Scientist: How can a small protein hold a surface where exposed leucines and a proline sit among charged side chains? It has to cover the greasy spots while giving polar groups something in exchange for the water they lose. The target is 2-amino-4-hydroxy-6-hydroxymethyldihydropteridine pyrophosphokinase from Acidobacteriota, and the design is a 68-residue minibinder.

Target: MGLAAIALGSNLPSQFGDRADNLHEAIRRLRGYGEVEAVSSFHDTEPVGYTDQPRFLNGALLLKTALSPLELMRVLLAIEQEMGRERVIAKGPRVIDLDLLFYGNHVSNTLELTLPHPEMQNRRFVLEPLTEIAADWVHPVLGISVGEMLRRLGQ

Starting binder: MTPAEELIELAETSDDLGELRRFLEEFRESQGREKLDQLRGELGKMAQRRYADRPDFIEFLRRVFEAQ

Here is the predicted structure of the unmutated complex.
């Protein structure tokens, strides 16, 4: 059994409903792969960059699972694909983003699995919800807690 | 265009493993390890999301990163 931290995001409606409905559906699917130990509140955030696009709804959760880190990464990708709209001709937008942030203290640097998430320390929309449920979790490479990462980003 | 987008475009038009590895080596030397880790993560997600139906292309990309 391992404990994973997962980031969730949505900026498009779907057949499941609005952005919040998409996050709830993703969480429902993740319960099939373990016990959801905690879920953050959902944060309405501006998109990063200058391009006009819909606002994001972002959250984080903790999942206790028997899946290996690589198996869990594959499940996250499969859930994203299953919830997304099937394209006939071309790739379309995805209604859900699921990012593996932590899996215990595992470190992996392969193309298939880069863990911890290599950009989480720079993403306020990840760290704010994650701090609600895992502020004391120490990044195994950086050696600082989630709460400290958020504090440094604000500075 | 991001560095991950540049690398994947190069990989789509070139089968020269050495050329792609040189791109990464130059990137690592100029940008550092944290940026290389970010490039690897972004490229891995792009590859799995966009090229799931091309396992030979994903394997080629994996080989590009084997020495890194």
């Amino acid at each position: 059994m391992g404990l994973a931290a997962i980031a969730l995001g949505s900026n498009l409606p779907s057949q499941f409903g609005d952005r919040a409905d998409n996050l709830h559906e993703a969480i429902r699917r993740l319960r099939g792969y373990g016990e959801v130990e905690a879920v953050s509140s959902f944060h309405d955030t501006e998109p990063v960059g200058y391009t006009d696009q819909p606002r994001f709804l972002n959250g984080a959760l903790l999942l206790k699972t028997a899946l290996s880190p690589l198996e869990l990464m594959r499940v996250l990708l499969a859930i994203e694909q299953e919830m997304g709209r099937e394209r006939v001709i071309a790739k379309g937008p995805r209604v859900i983003d699921l990012d593996l942030l932590f899996y215990g203290n595992h470190v992996s640097n392969t193309l298939e699995l880069t863990l911890p998430h290599p950009e989480m320390q720079n993403r306020r929309f990840v760290l704010e919800p994650l701090t609600e449920i895992a502020a004391d979790w120490v990044h195994p490479v950086l050696g600082i807690s989630v709460g400290e990462m958020l504090r440094r980003l604000g500075q | 265009m991001t560095p991950a987008e540049e690398l994947i475009e190069l990989a789509e038009t070139s089968d020269d493993l050495g050329e792609l590895r040189r791109f990464l080596e130059e990137f690592r030397e100029s940008q550092g390890r944290e940026k290389l880790d970010q490039l690897r993560g972004e490229l891995g997600k792009m590859a799995q999301r966009r090229y799931a139906d091309r396992p030979d292309f994903i394997e080629f990309l994996r080989r590009v990163f084997e020495a890194q």

Colleague: All structures and binding outcomes here are computed predictions, with nothing measured. Each candidate puts mutations into the parent, the best binder so far, and is compared with it.

Scientist: Take K45Y with R49Y, in the binder's third helix. Is this candidate predicted to bind worse than the parent?

Colleague: Yes, far worse. In the parent, K45 forms a salt bridge with target D99, and R49 with target E80 and D97. The candidate has no reliable pose, probably because neutral tyrosines cannot replace those charge pairs, though the two effects are inseparable.

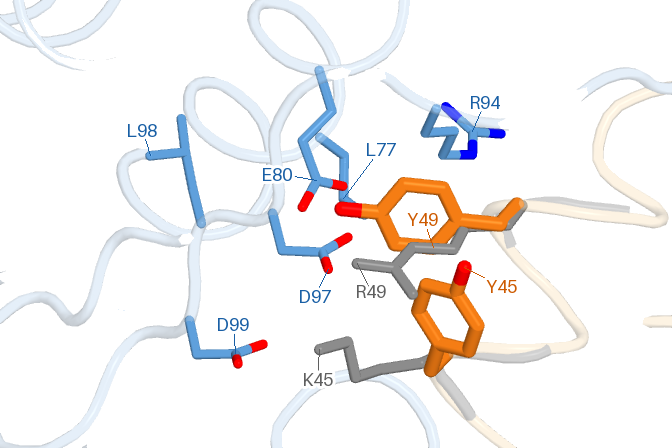
K45Y and R49Y overlaid on the parent's pose near target E80, D97 and D99, with old side chains gray, new ones orange and target residues blue. These views use one predicted model apiece and draw its polar contacts as dashes; the text goes by what most predictions agree on, which may be fewer bonds.

Scientist: Is predicted binding lower or higher after Q48L, in the same helix?

Colleague: Higher, so this becomes the parent. Glutamine rests against target L77 and hydrogen-bonds to the backbone of target E112. Leucine gives up that bond but packs against both residues. Nonpolar contact seems to suit this spot, even though binder R49 loses its bridge to target D97.

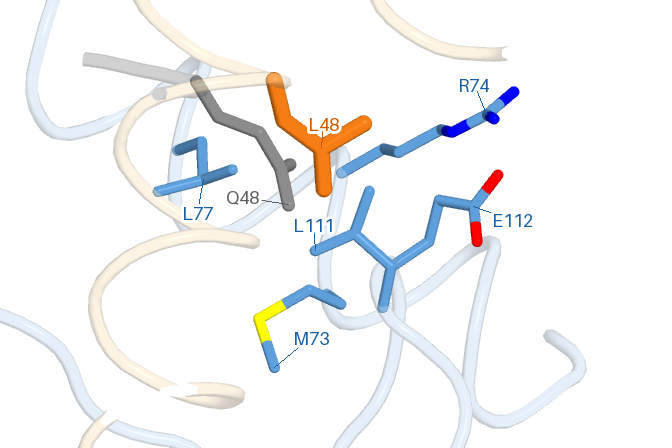
Q48L beside target L77 and E112.

Scientist: How would you tag Q38L with L61Y: better, worse or tie?

Colleague: Far worse in the prediction, with no dependable pose. Leucine cannot make the hydrogen bond from binder Q38 to the backbone of target P118. Tyrosine also adds bulk to the fourth helix, where L61 only grazes target L111. Either could be responsible.

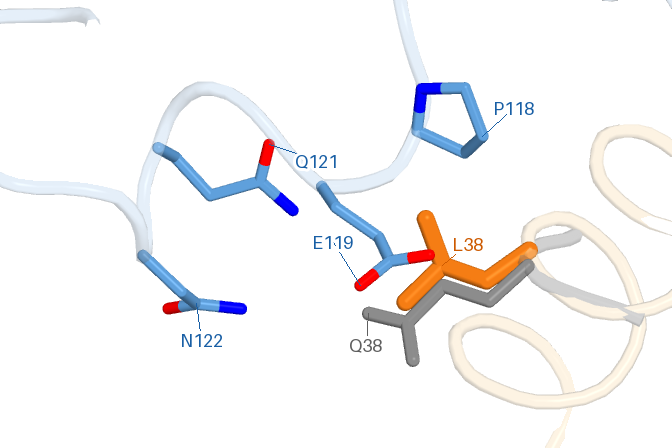
Q38L overlaid on the parent's pose near target P118 and E119.

Scientist: Is R49E with F65Y expected to bind worse than the parent?

Colleague: Yes, much worse, and its placement is uncertain. Binder R49 pairs with target E80, which a glutamate would tend to repel. F65 lies against target L111, where tyrosine would add a polar hydroxyl. The charge reversal is a plausible cause, but it is not isolated.

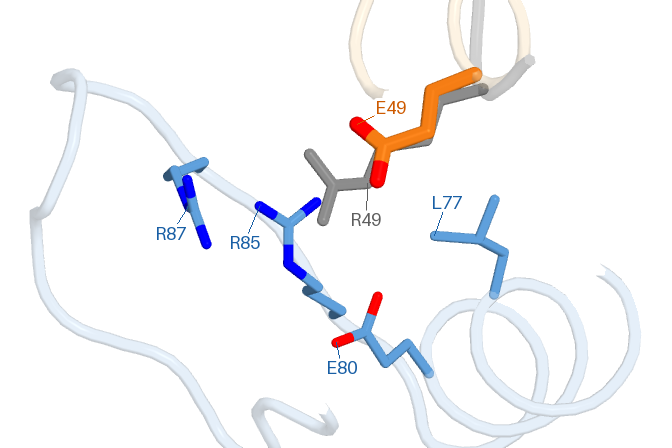
R49E overlaid on the parent's pose among target L77, E80, R85 and R87.

Scientist: Does modelled binding fall or rise with E34D and R40L, both in the third helix?

Colleague: It falls sharply, leaving no trustworthy pose. Binder E34 hydrogen-bonds to target Q121 and N122, which the shorter aspartate may not reach. R40 lies along target N109, T110 and L111 and bonds to the N109 backbone, something leucine's side chain cannot do.

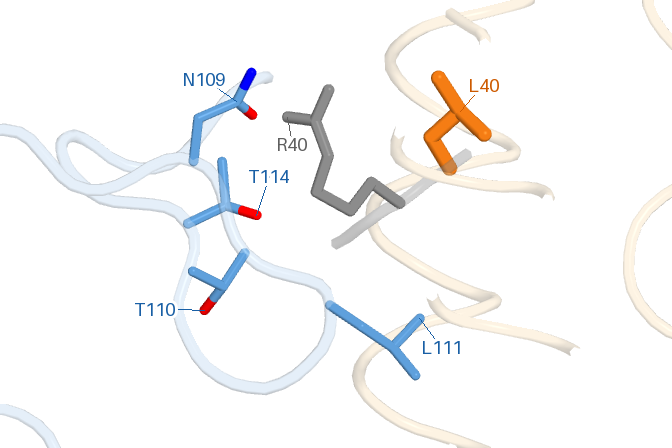
R40L beside target N109, T110, L111 and T114.

Scientist: Better, worse or tie for G41A with L43V?

Colleague: Better, as predicted, and both mutations carry forward. Glycine scarcely reaches target T114 and P118, whereas alanine's methyl group packs against both. Valine keeps leucine's contact with target L111. Filling a small gap and steadying the third helix with alanine could explain the gain, but neither mutation appears alone.

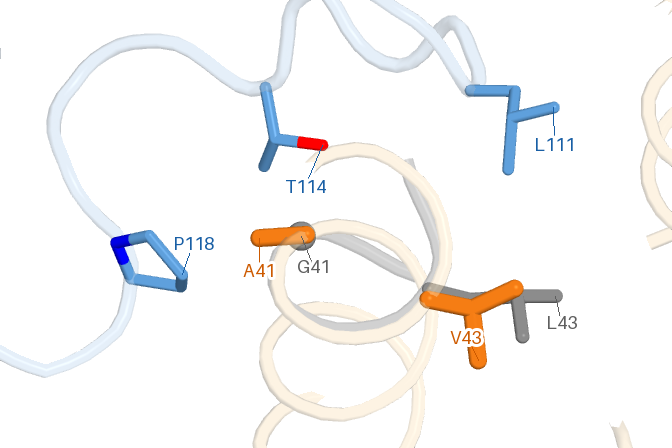
G41A and L43V against target L111, T114 and P118.

Scientist: Is E34K a worse binder than this parent in the prediction?

Colleague: Yes, by a wide margin. Glutamate's hydrogen bonds to target Q121 and N122 vanish, and lysine finds no stable contact. Binder R40 also loses a bond to target T114. This position appears to need a hydrogen-bond acceptor, and lysine only donates.

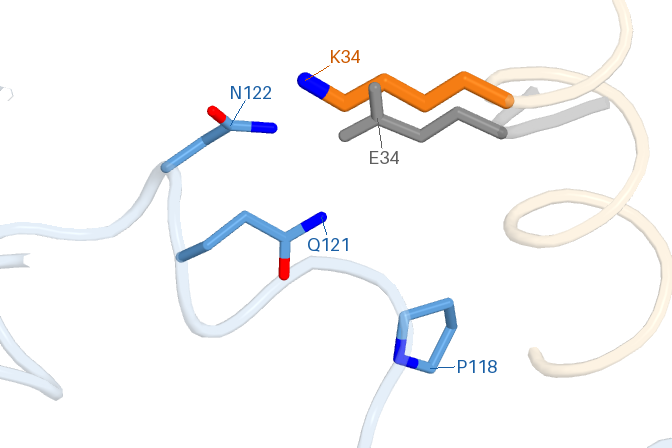
E34K near target Q121 and N122.

Scientist: Is computed binding lower or higher after E42R with F60R?

Colleague: Higher, making this the new parent. Binder E42 has no lasting target contact, but arginine there bridges to target E119, despite lying near the positive target R123. The bridge from binder R49 to target D97 also returns. Position 60, in the fourth helix, makes no steady contact either way. The new charge pair is a likely contributor, though R60 could help indirectly.

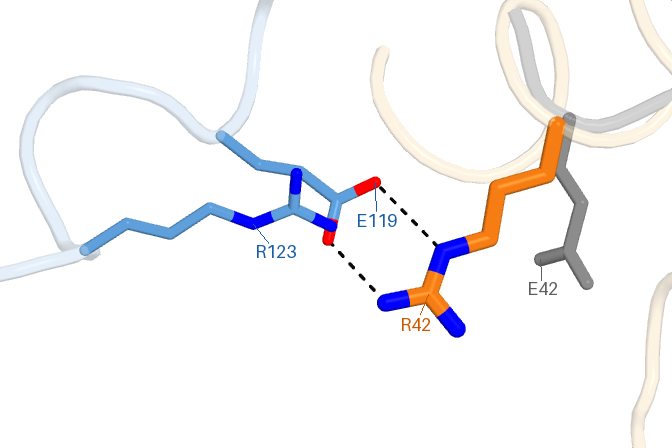
E42R beside target E119 and R123.

Scientist: Which tag fits D37N, in the third helix?

Colleague: A predicted tie, so the parent stays. Aspartate only brushes target T114 and P118, and asparagine brushes those plus target N109. Binder R49 loses its bridge to target D97 without evident cost. The charge at position 37 seems to matter little.

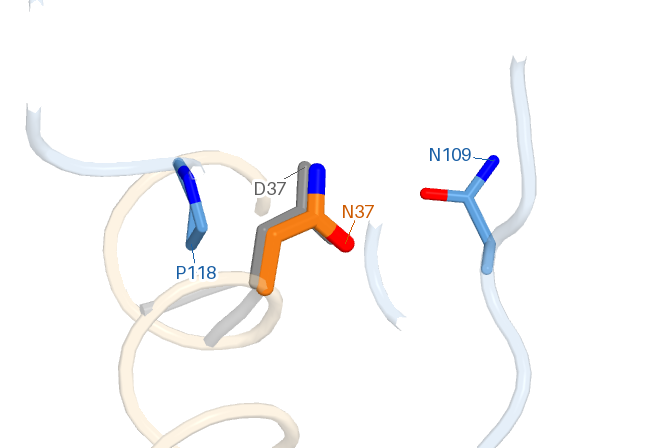
D37N near target N109 and P118.

Scientist: Is Q38Y predicted to bind worse than the parent?

Colleague: Yes, it is worse. Tyrosine still packs against target P118 and E119, and it hydrogen-bonds to target R123, but glutamine's bond to the P118 backbone is gone. Binder R42 and R49 also lose their bridges to target E119 and D97, respectively. The new bond apparently cannot cover those losses.

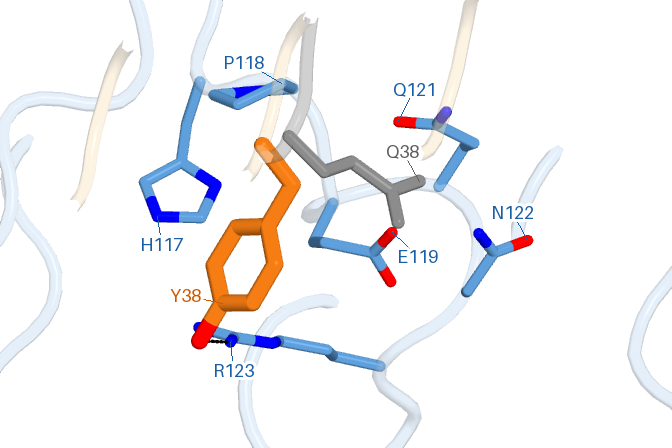
Q38Y among target P118, E119 and R123.

Scientist: Lower or higher predicted binding after K45P?

Colleague: Much lower. In this parent, lysine bridges target E80 and D99, bonds to the backbone of target L98 and leans on target L77. Proline keeps only a faint touch on L77. Binder E34 and Q38 lose their hydrogen bonds too, so proline may distort the helix as well as removing the charge.

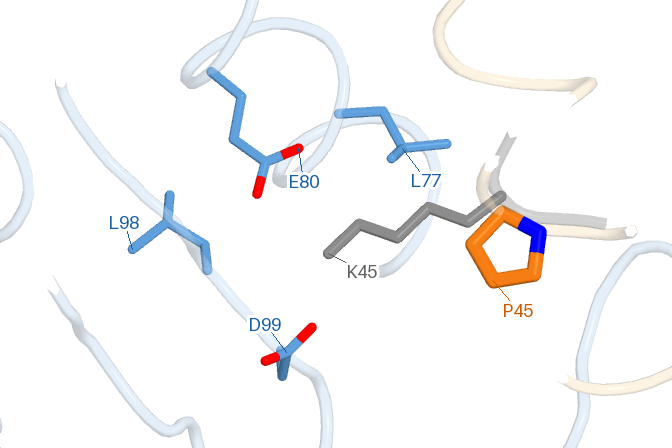
K45P facing target L77, E80, L98 and D99.

Scientist: What tag does Q38F with R40F get?

Colleague: Far worse by prediction, with no convincing pose. Binder Q38 bonds to the backbone of target P118, and R40 to target N109 and T114. Phenylalanine offers packing surface but none of these hydrogen bonds, which probably leaves the target's polar groups without partners.

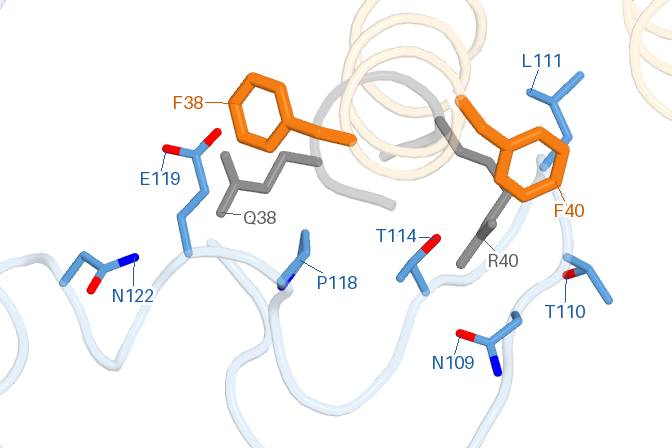
Q38F and R40F near target N109, L111, T114 and P118.

Scientist: Is E34L with R40H modelled as worse than the parent?

Colleague: Yes, far worse. Leucine loses glutamate's bonds to target Q121 and N122. Histidine still lies along target N109, T110 and L111, but without arginine's hydrogen bonds. Binder Q38 and V43 also lose contacts. Packing alone seems insufficient, although the blame cannot be divided.

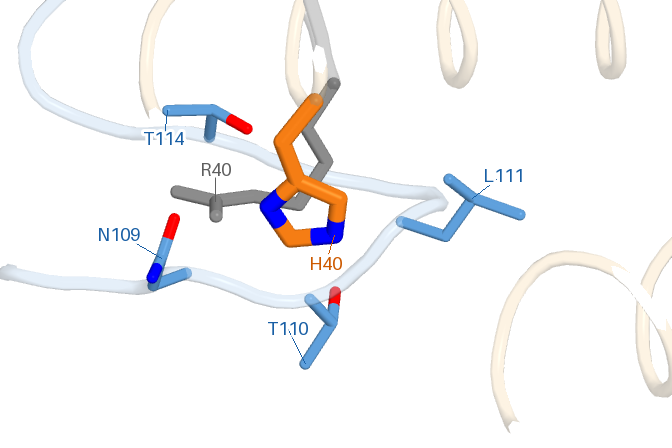
R40H along target N109, T110, L111 and T114.

Scientist: Does expected binding go down or up with L61F?

Colleague: Down. Leucine hardly reaches target L111, and phenylalanine does pack against it, but binder V43 and R62 both lose their contact with that residue. The larger ring may displace neighbours that already cover it.

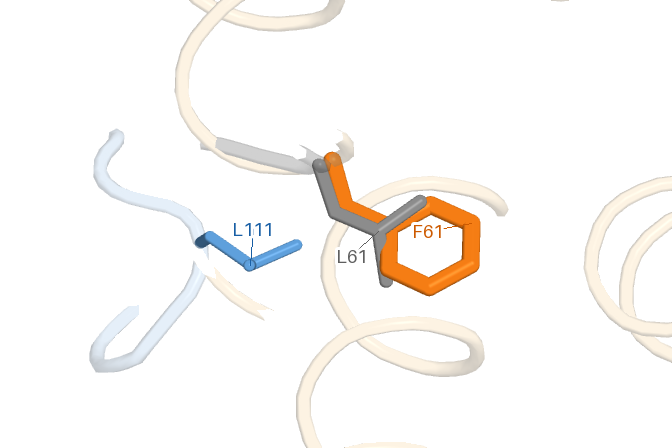
L61F beside target L111.

Scientist: Better, worse or tie for D37Q with R62F?

Colleague: Far worse in the model, and no pose is credible. Binder R62 rests on target L111 and bridges to target E112, a charge pair phenylalanine cannot make. Since position 37 is peripheral and tolerates asparagine, R62F is the likelier cause, though glutamine there is untested alone.

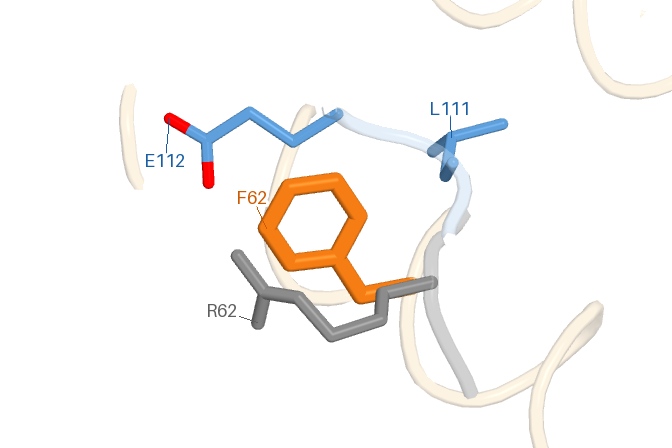
R62F near target L111 and E112.

Scientist: Is Q38E with V43L predicted to be worse than the parent?

Colleague: Yes, much worse. Glutamate keeps the packing on target P118 and E119, but loses the backbone bond and puts a negative charge beside E119. Binder R49 also loses its bridge to target D97. Leucine contacts target L111 as valine does and is present in earlier parents, so suspicion falls mainly on Q38E.

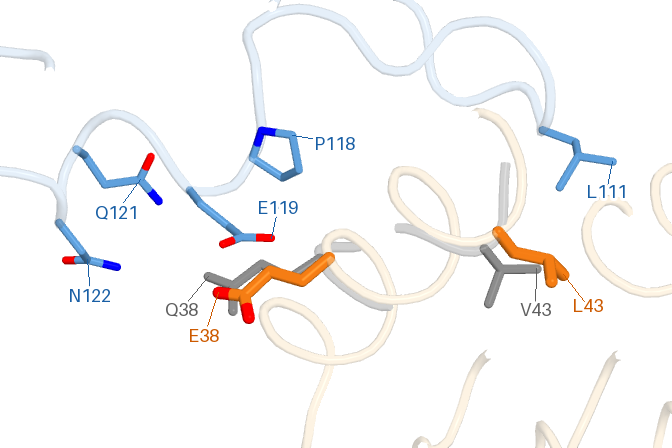
Q38E and V43L near target L111, P118 and E119.

Scientist: Is predicted binding lower or higher after Q38R?

Colleague: Lower. Arginine touches target E119 without forming a salt bridge, and loses both the packing and the backbone bond to target P118. It can donate hydrogen bonds, so glutamine's advantage probably lies in its length and geometry.

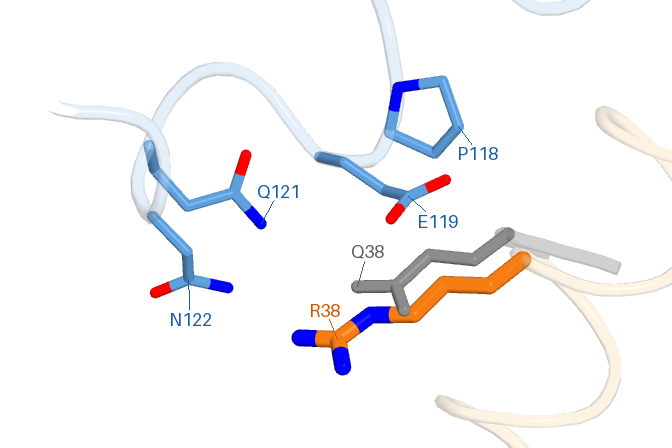
Q38R near target P118 and E119.

Scientist: Which design comes out best overall?

Colleague: The one carrying G41A, E42R, L43V, Q48L and F60R. It is predicted to bind far better than the starting binder, with a confidently modelled interface.

Final binder: MTPAEELIELAETSDDLGELRRFLEEFRESQGREKLDQLRARVGKMALRRYADRPDFIERLRRVFEAQ

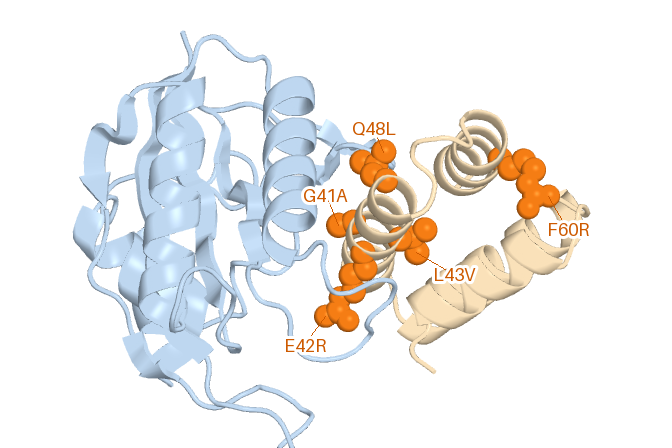
The final complex, with the target pale blue, the binder pale orange and side chains that differ from the start as orange spheres.

Scientist: So what does this target want from a binder?

Colleague: The predictions favor a third helix with well-matched polar side chains. Binder E34 bonds to target Q121 and N122, Q38 to the backbone of target P118, and R40 to target N109 and T114. Positive side chains meet the target's acids: K45 at E80 and D99, R49 at E80 and D97, R42 at E119 and, from the fourth helix, R62 at E112.

Between these, they favor modest nonpolar groups: binder A41 against target T114 and P118, L48 against target L77, and V43 with F65 around target L111. The support for A41, R42, V43, R49, R62 and F65, as for R40, comes from contacts and paired mutations, so their individual importance is less certain.

The predictions argue against replacing E34 or Q38, trading polar anchors for greasy or aromatic groups, putting proline in the contact helix, and crowding target L111 with a ring at binder position 61.